Designing a minibinder for an MPN domain-containing protein

The starting design is a 67-residue minibinder that lays its second and third helices against an MPN domain-containing protein from Gammaproteobacteria. All structures and binding effects here come from a computer model, not from experiment.

Target sequence: MSTINLSPVFPANEQRVIQRALRLLEKYQRQPSESFTSASLTKTWLQLQMAHLEREVFIVMYLDNQHCLLERETLFTGTLSHTEVHPREVVKSALKHNAAAVILAHNHPSGTTEISQQDKYVTQRIAKALALVEVRVLDHLVVGKEVVSFAECGLL

Starting design: SNVAELARLVRRAEAADDDLADIILDMISDLLDRMEGDDGDDPVAVAELLKRAFNVLMRRARRRANQ

Here is the predicted structure of the unmutated complex.
Amino acid sequence: MSTINLSPVFPANEQRVIQRALRLLEKYQRQPSESFTSASLTKTWLQLQMAHLEREVFIVMYLDNQHCLLERETLFTGTLSHTEVHPREVVKSALKHNAAAVILAHNHPSGTTEISQQDKYVTQRIAKALALVEVRVLDHLVVGKEVVSFAECGLL
Amino acid sequence: SNVAELARLVRRAEAADDDLADIILDMISDLLDRMEGDDGDDPVAVAELLKRAFNVLMRRARRRANQ
């Protein structure tokens, strides 16, 4: 995924401010904090980064034992009708980053936040694969007009 | 505080159909400058404020796209 969609959505001055805000939020995400603070920071970062995207993007955030952000990666960019995520690649990256936990996220360009059966299936496949290497999936966040949490909906 | 002042301005922009969006950008920039230096502002309050300001910018962007 490139920066193609960012320029048409926001003028350059707005993009610069948004990017500065994202860097500040990331700074906080890399520091130890309480679970409520971490969840709020993560949802806000995702909203700023992904709510405006015109394509579906699936990302993974890799976390240490204190749930501080280690790294994040874009796993897939897809068409509106298809998203494909390979659990093997998530396992490889989690081990590469020495992650203890992950947070999954993807956006719906339409702005909807309904959790689909495909979303549930992909999440379960990743969680099962990561469980074998003792990495927890803490949440899966769906980004539309708002951010919806699998964990808050009882799906994790 | 600067966070409290920005929060009031964001609330006005939300109600006033984002006429204040440029002023919000300037105040966000000032807040970010201060946070890069050193302060004691609550990260949750800052994150919530950034989210609300971003929603104003998103509404403005949608209007531009619908013209």
């Amino acid at each position: 995924m490139s920066t193609i969609n960012l320029s048409p959505v926001f003028p350059a001055n707005e993009q610069r401010v948004i990017q500065r805000a994202l860097r500040l939020l990331e700074k906080y995400q890399r520091q130890p904090s309480e679970s409520f603070t971490s969840a709020s920071l993560t949802k806000t970062w995702l909203q700023l980064q992904m709510a405006h995207l015109e394509r579906e993007v699936f990302i993974v955030m890799y976390l240490d034992n204190q749930h501080c952000l280690l790294e994040r990666e874009t796993l897939f960019t897809g068409t509106l009708s298809h998203t494909e995520v390979h659990p093997r690649e998530v396992v490889k990256s989690a081990l590469k980053h020495n992650a203890a936990a992950v947070i999954l996220a993807h956006n719906h360009p339409s702005g909807t936040t309904e959790i689909s059966q495909q979303d549930k299936y992909v999440t379960q496949r990743i969680a099962k694969a990561l469980a074998l290497v003792e990495v927890r999936v803490l949440d899966h966040l769906v980004v539309g007009k708002e951010v919806v949490s699998f964990a808050e909906c009882g799906l994790l | 505080s600067n966070v409290a002042e920005l929060a009031r301005l964001v609330r006005r922009a939300e109600a006033a159909d984002d006429d204040l969006a440029d002023i919000i950008l300037d105040m966000i920039s000032d807040l970010l400058d201060r946070m890069e230096g050193d302060d004691g502002d609550d990260p949750v309050a800052v994150a919530e404020l950034l989210k609300r300001a971003f929603n104003v910018l998103m509404r403005r962007a949608r209007r531009r796209a619908n013209q």

The binder's helix 2 follows the target helix bearing Val17, Arg20 and Leu24. Helix 3 sets Leu50, Phe54 and Leu57 against a largely hydrophobic surface, while its Arg60 and Arg64 form salt bridges with target Glu14. Every change is made to the binder, and each variant is built from and compared with the current lead, initially this design.

Binder Met35 rests against target Leu24 and Tyr28, and binder Leu57 against target Ile18. What happens with Met35Ile and Leu57Arg?

Prediction: The variant is disfavored by the calculation and set aside. Arg57 gains a salt bridge to target Glu14 but leaves Ile18, and Ile35 keeps only target Leu24. The new charge pair probably cannot repay the lost hydrophobic packing.

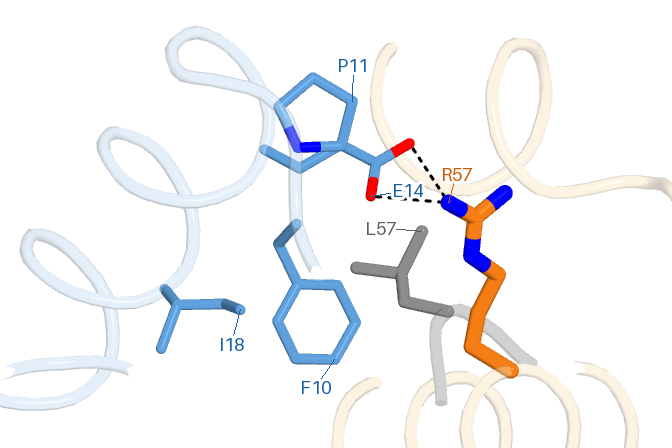
Leu57Arg near target Glu14 and Ile18, with the old side chain gray, the new one orange and target residues blue. In every panel, a dashed line is a polar contact in that particular model; the text counts only contacts that most of the models share.

How about Val44Asn with Arg64Lys? The valine meets target Phe36 and Thr37, and the arginine reaches target Pro11, Glu14 and the Val9 backbone.

Prediction: Computed binding is essentially unchanged, and the current lead stays. Asn44 keeps the valine's partners, while Lys64 finds no lasting ones. New contacts from binder Ala47 to target Leu41 and Thr44 may offset the loss.

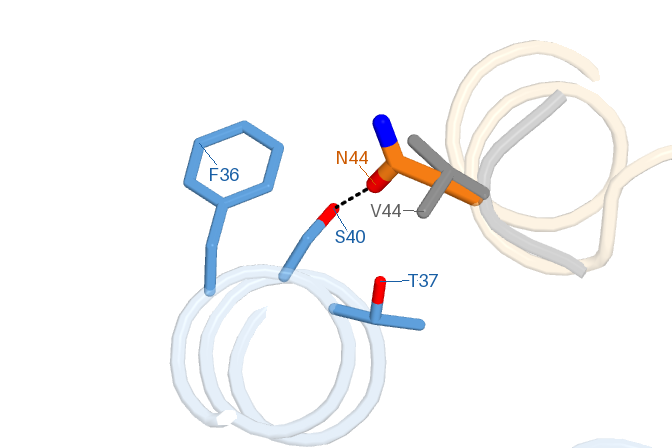
Val44Asn beside target Phe36, Thr37 and Ser40.

In helix 2, Ser29 grazes target Val17 and Arg20, and Leu32 lies against target Arg20, Ala21 and Leu24. What do Ser29Gly and Leu32Lys do?

Prediction: Together they are predicted to boost binding, and this variant becomes the current lead. Gly29 only brushes target Arg20. Lys32 retains target Arg20 and Ala21 and hydrogen-bonds to the Val17 backbone, while binder Asp30 replaces Glu36 as a partner of target Arg20. Lysine may suit this spot by offering both a hydrocarbon stem and a polar tip, though neither change is tested alone.

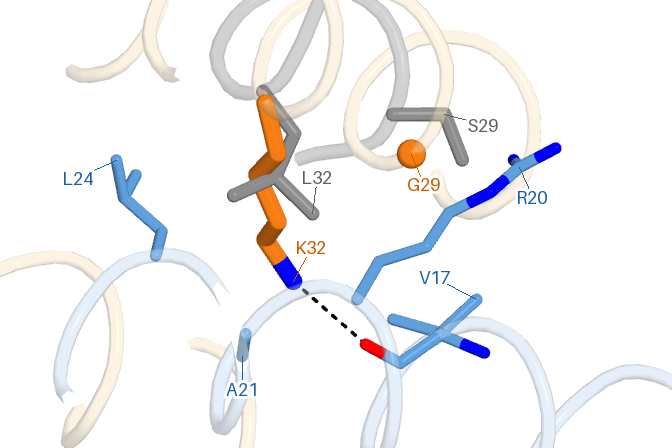
Leu32Lys and Ser29Gly along target Val17, Arg20, Ala21 and Leu24.

Binder Arg60 pairs with target Glu14. What follows from Arg60Met, which offers a long but uncharged side chain?

Prediction: This variant is predicted to bind worse and is dropped. Met60 makes only glancing contact with target Glu14, so the missing salt bridge is the likely cause.

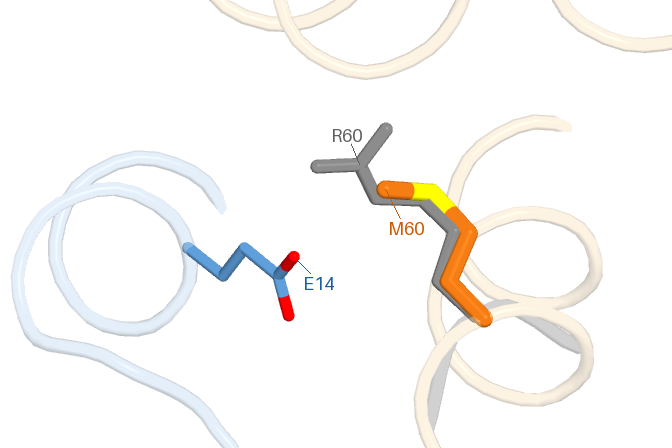
Arg60Met opposite target Glu14.

In helix 3, Val46 contacts target Leu24 and Tyr28, and Leu50 contacts target Ala21 and Leu25. How do Val46Met and Leu50Val fare?

Prediction: The calculation strongly disfavors the pair, so neither is kept. Met46 has no stable partner, and Val50 meets target Leu48 instead. Both remain hydrophobic, which suggests that shape matters as well as greasiness here.

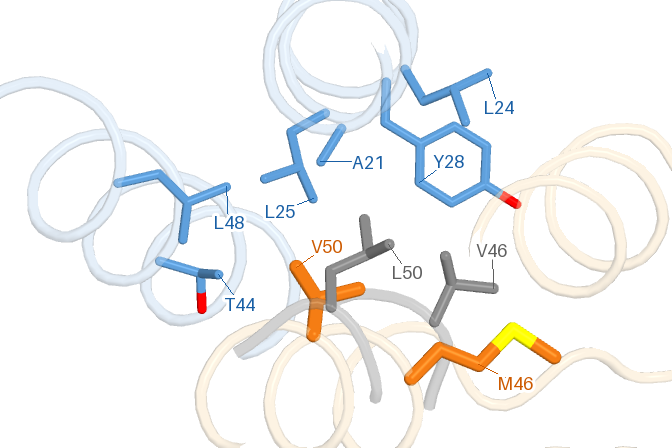
Leu50Val and Val46Met among target Ala21, Leu24, Leu25, Tyr28 and Leu48.

Toward the end of helix 3, Ala61 touches target Phe10. What would you expect of Ala61Arg?

Prediction: The change is favored by the calculation and joins the current lead. Arg61 keeps target Phe10 and adds Val9 and His52. No salt bridge appears, so the benefit probably comes from its longer reach.

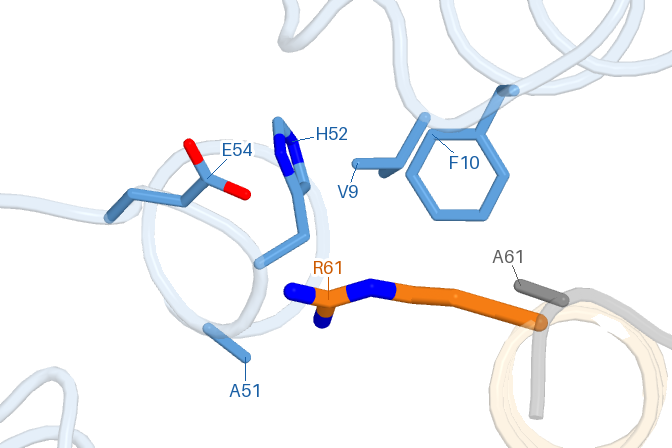
Ala61Arg near target Val9, Phe10 and His52.

Return to binder Val46, against target Leu24 and Tyr28. What does Val46Phe do alone?

Prediction: It is predicted to diminish binding sharply and is rejected. The binder can no longer be placed reliably, leaving no new contacts to interpret. The ring may be too bulky, consistent with methionine's loss of contact here.

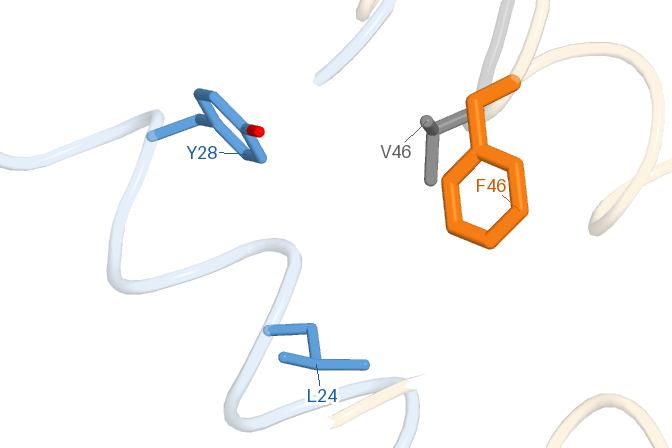
Val46Phe beside target Leu24 and Tyr28.

Asp39, in the binder's loop, forms a salt bridge with target Lys27, while Arg61 spans target Val9, Phe10 and His52. What comes of Asp39Glu with Arg61Asn?

Prediction: The variant is predicted to bind far worse, and the current lead stands. Neither new residue holds on to the target, and the binder shifts. Losing two separate footholds plausibly unsettles it.

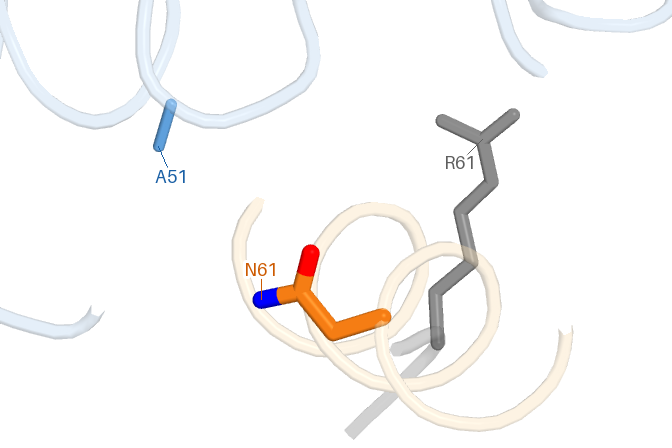
Arg61Asn near target Ala51, with the old binder overlaid on the new pose.

Now consider Lys32Met with Phe54Val. The lysine engages target Val17, Arg20 and Ala21, and the phenylalanine sits among target Ile18, Gln47, Leu48 and His52. Which way does this go?

Prediction: The pair is heavily disfavored by the calculation and discarded. Met32 gains target Leu24 but loses the hydrogen bond, and Val54 reaches only target Leu48. Valine probably leaves much of the ring's space empty, although both changes may contribute.

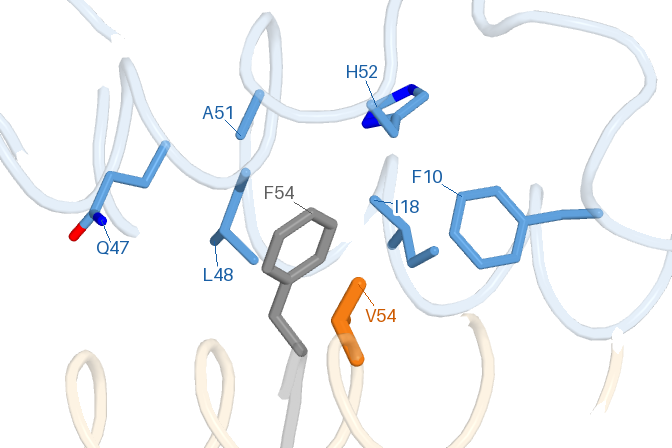
Phe54Val among target Ile18, Gln47, Leu48 and His52.

Binder Asp33 leans on target Arg20 and pairs with its charge. What is the effect of Asp33Trp?

Prediction: Tryptophan is predicted to diminish binding, so aspartate stays. Trp33 contacts target Leu24 instead, and binder Lys32 loses target Val17 and Ala21. The added hydrophobic contact seems not to cover these losses.

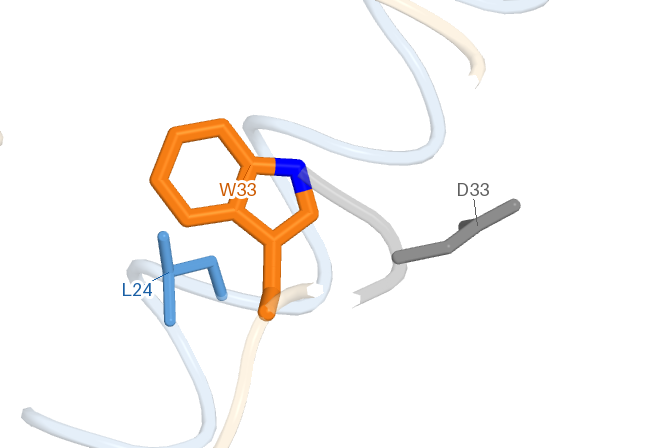
Asp33Trp near target Leu24, with the old binder superimposed on the new pose.

Binder Asp26 just brushes target Asn13, and Phe54 still lies among target Ile18, Gln47, Leu48 and His52. What about Asp26Asn with Phe54Leu?

Prediction: Much worse binding is predicted, and both are dropped. No dependable bound arrangement emerges. Leucine may be a poor substitute for the broad ring, but removing the charge at position 26 could also matter.

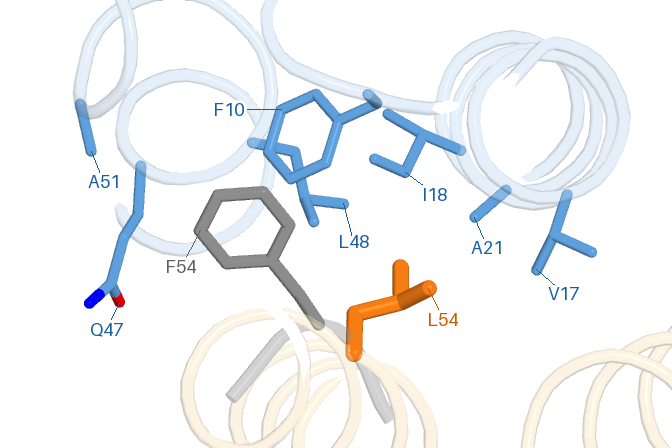
Phe54Leu among target Phe10, Ile18, Gln47 and Leu48.

Suppose Asp26Asn, beside target Asn13, comes instead with Lys32Leu, replacing the residue bonded to the target's Val17 backbone. What then?

Prediction: The calculation strongly disfavors this too, leaving the current lead in place. Asn26 has no persistent contact, and Leu32 recovers target Leu24 without the hydrogen bond. Binder Glu36 also loses target Arg23 and Lys27. Weaker polar contacts along helix 2 may be responsible, but the two changes cannot be separated.

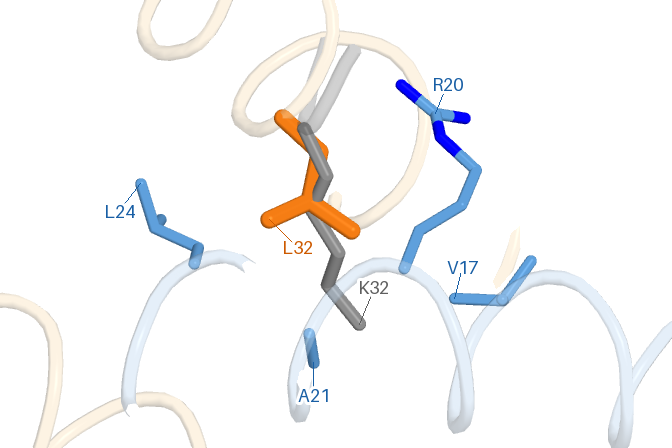
Lys32Leu along target Val17, Arg20, Ala21 and Leu24.

The binder's loop residue Asp38 hydrogen-bonds through its backbone to target Lys27, and Leu57 now contacts target Glu14, Val17 and Ile18. How do Asp38Ala and Leu57Ile fare?

Prediction: This variant is predicted to bind better and becomes the current lead. Ala38 preserves the backbone bond, and Ile57 adds target Phe10 to the leucine's partners, perhaps because its branching fits better. Binder Gly29 gains a backbone bond to target Arg20, while Lys32 loses its hydrogen bond, which thus appears dispensable. Either change could carry the gain.

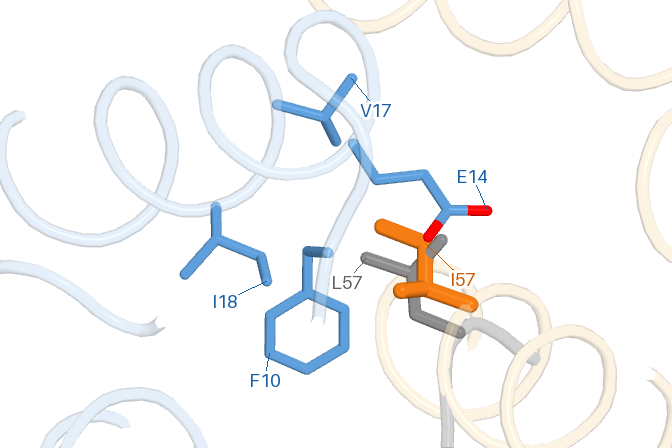
Leu57Ile among target Phe10, Glu14, Val17 and Ile18.

Early in helix 3, Pro43 nestles against target Tyr28 and Leu41. What does Pro43His do?

Prediction: It is predicted to diminish binding greatly and is not retained. The binder's placement becomes uncertain, so contacts offer no explanation. Proline's compact ring may both fit this spot and help start the helix.

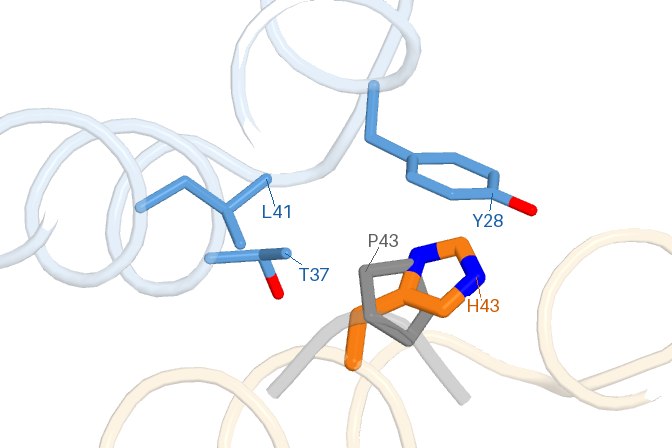
Pro43His near target Tyr28, Thr37 and Leu41.

Binder Met58 lies against target Phe10 and His52, and Arg64 engages target Pro11 and Glu14. What happens with Met58Arg and Arg64Ser?

Prediction: The variant is predicted to bind much worse and is set aside. Arg58 only skims target Ala51, Ser64 has no regular partner, and the binder moves, breaking helix 2's salt bridges to target Arg16 and Arg20. Since an earlier variant tolerated losing Arg64's contacts, position 58 is the likelier cause.

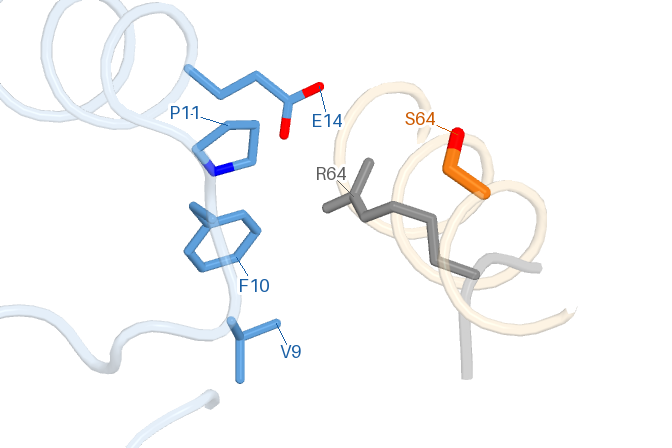
Arg64Ser near target Val9, Pro11 and Glu14.

Binder Ala47 sits against target Thr44. How does the interface respond to Ala47Gln?

Prediction: Glutamine is strongly disfavored by the calculation, so alanine remains. The modelled complex is too uncertain to read, but there may be room here for little more than a methyl group.

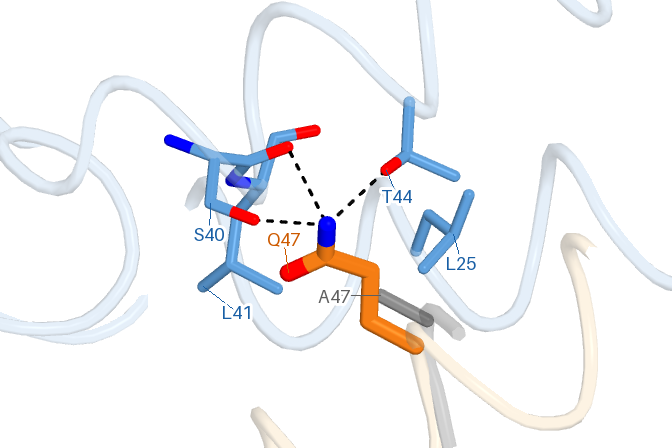
Ala47Gln among target Leu25, Ser40, Leu41 and Thr44.

Binder Gly37, ending helix 2, lightly touches target Lys27, and Arg60 still pairs with target Glu14. What of Gly37Gln with Arg60His?

Prediction: These changes are predicted to diminish binding steeply, and neither is kept. Neither new residue maintains a contact, and helix 2 loses its links to target Asn13 and Arg16. Shorter and mostly neutral, histidine probably cannot replace arginine, though losing glycine may add to the cost.

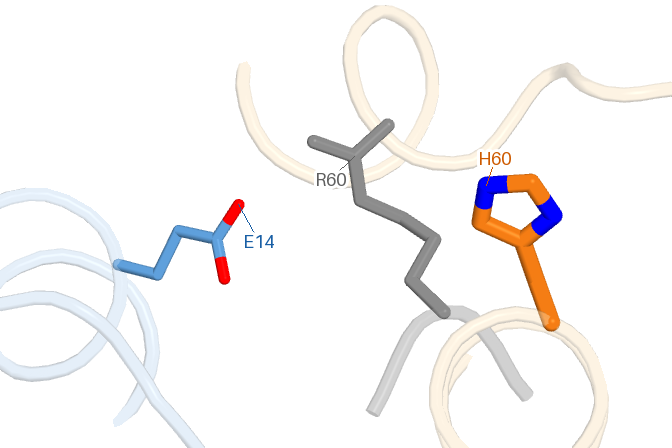
Arg60His opposite target Glu14.

The best design overall carries Ser29Gly, Leu32Lys, Asp38Ala, Leu57Ile and Ala61Arg. It is predicted to bind far better than the start, with a confidently modelled interface.

Final design: SNVAELARLVRRAEAADDDLADIILDMIGDLKDRMEGADGDDPVAVAELLKRAFNVIMRRRRRRANQ

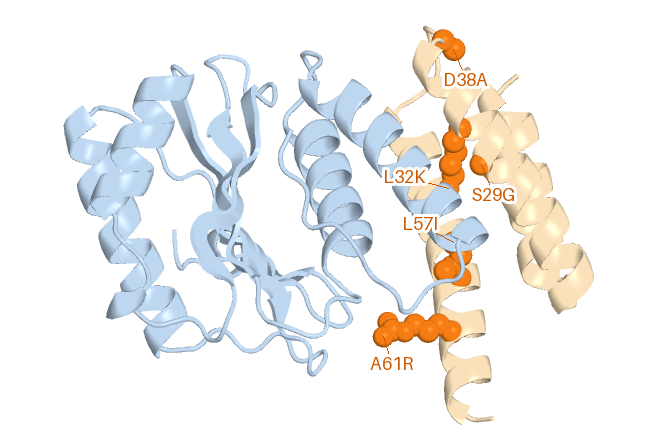
The final complex, with the target pale blue, the binder pale orange and side chains that differ from the start as orange spheres.

What does this target want from a binder? The predictions favor a closely fitted hydrophobic face on helix 3: compact Pro43, Val46 and Ala47, then Leu50, aromatic Phe54, Ile57 and Met58, covering target residues such as Tyr28, Leu25, Ile18 and Phe10. They also favor arginine at binder position 60 for target Glu14, and its long side chain at 61 for target Val9 and Phe10.

On helix 2, the favored design combines Gly29 and Lys32 with acidic residues at 26, 30, 33 and 36, facing target Arg16, Arg20 and Arg23, while nearby binder backbone groups hold target Lys27. The predictions argue against added bulk at binder positions 43, 46 and 47, and against hydrophobic replacements for the charges at 33 and 60. They also discourage shrinking positions 50, 54 and 61 or placing a charge at 58, though much of that evidence comes from paired changes.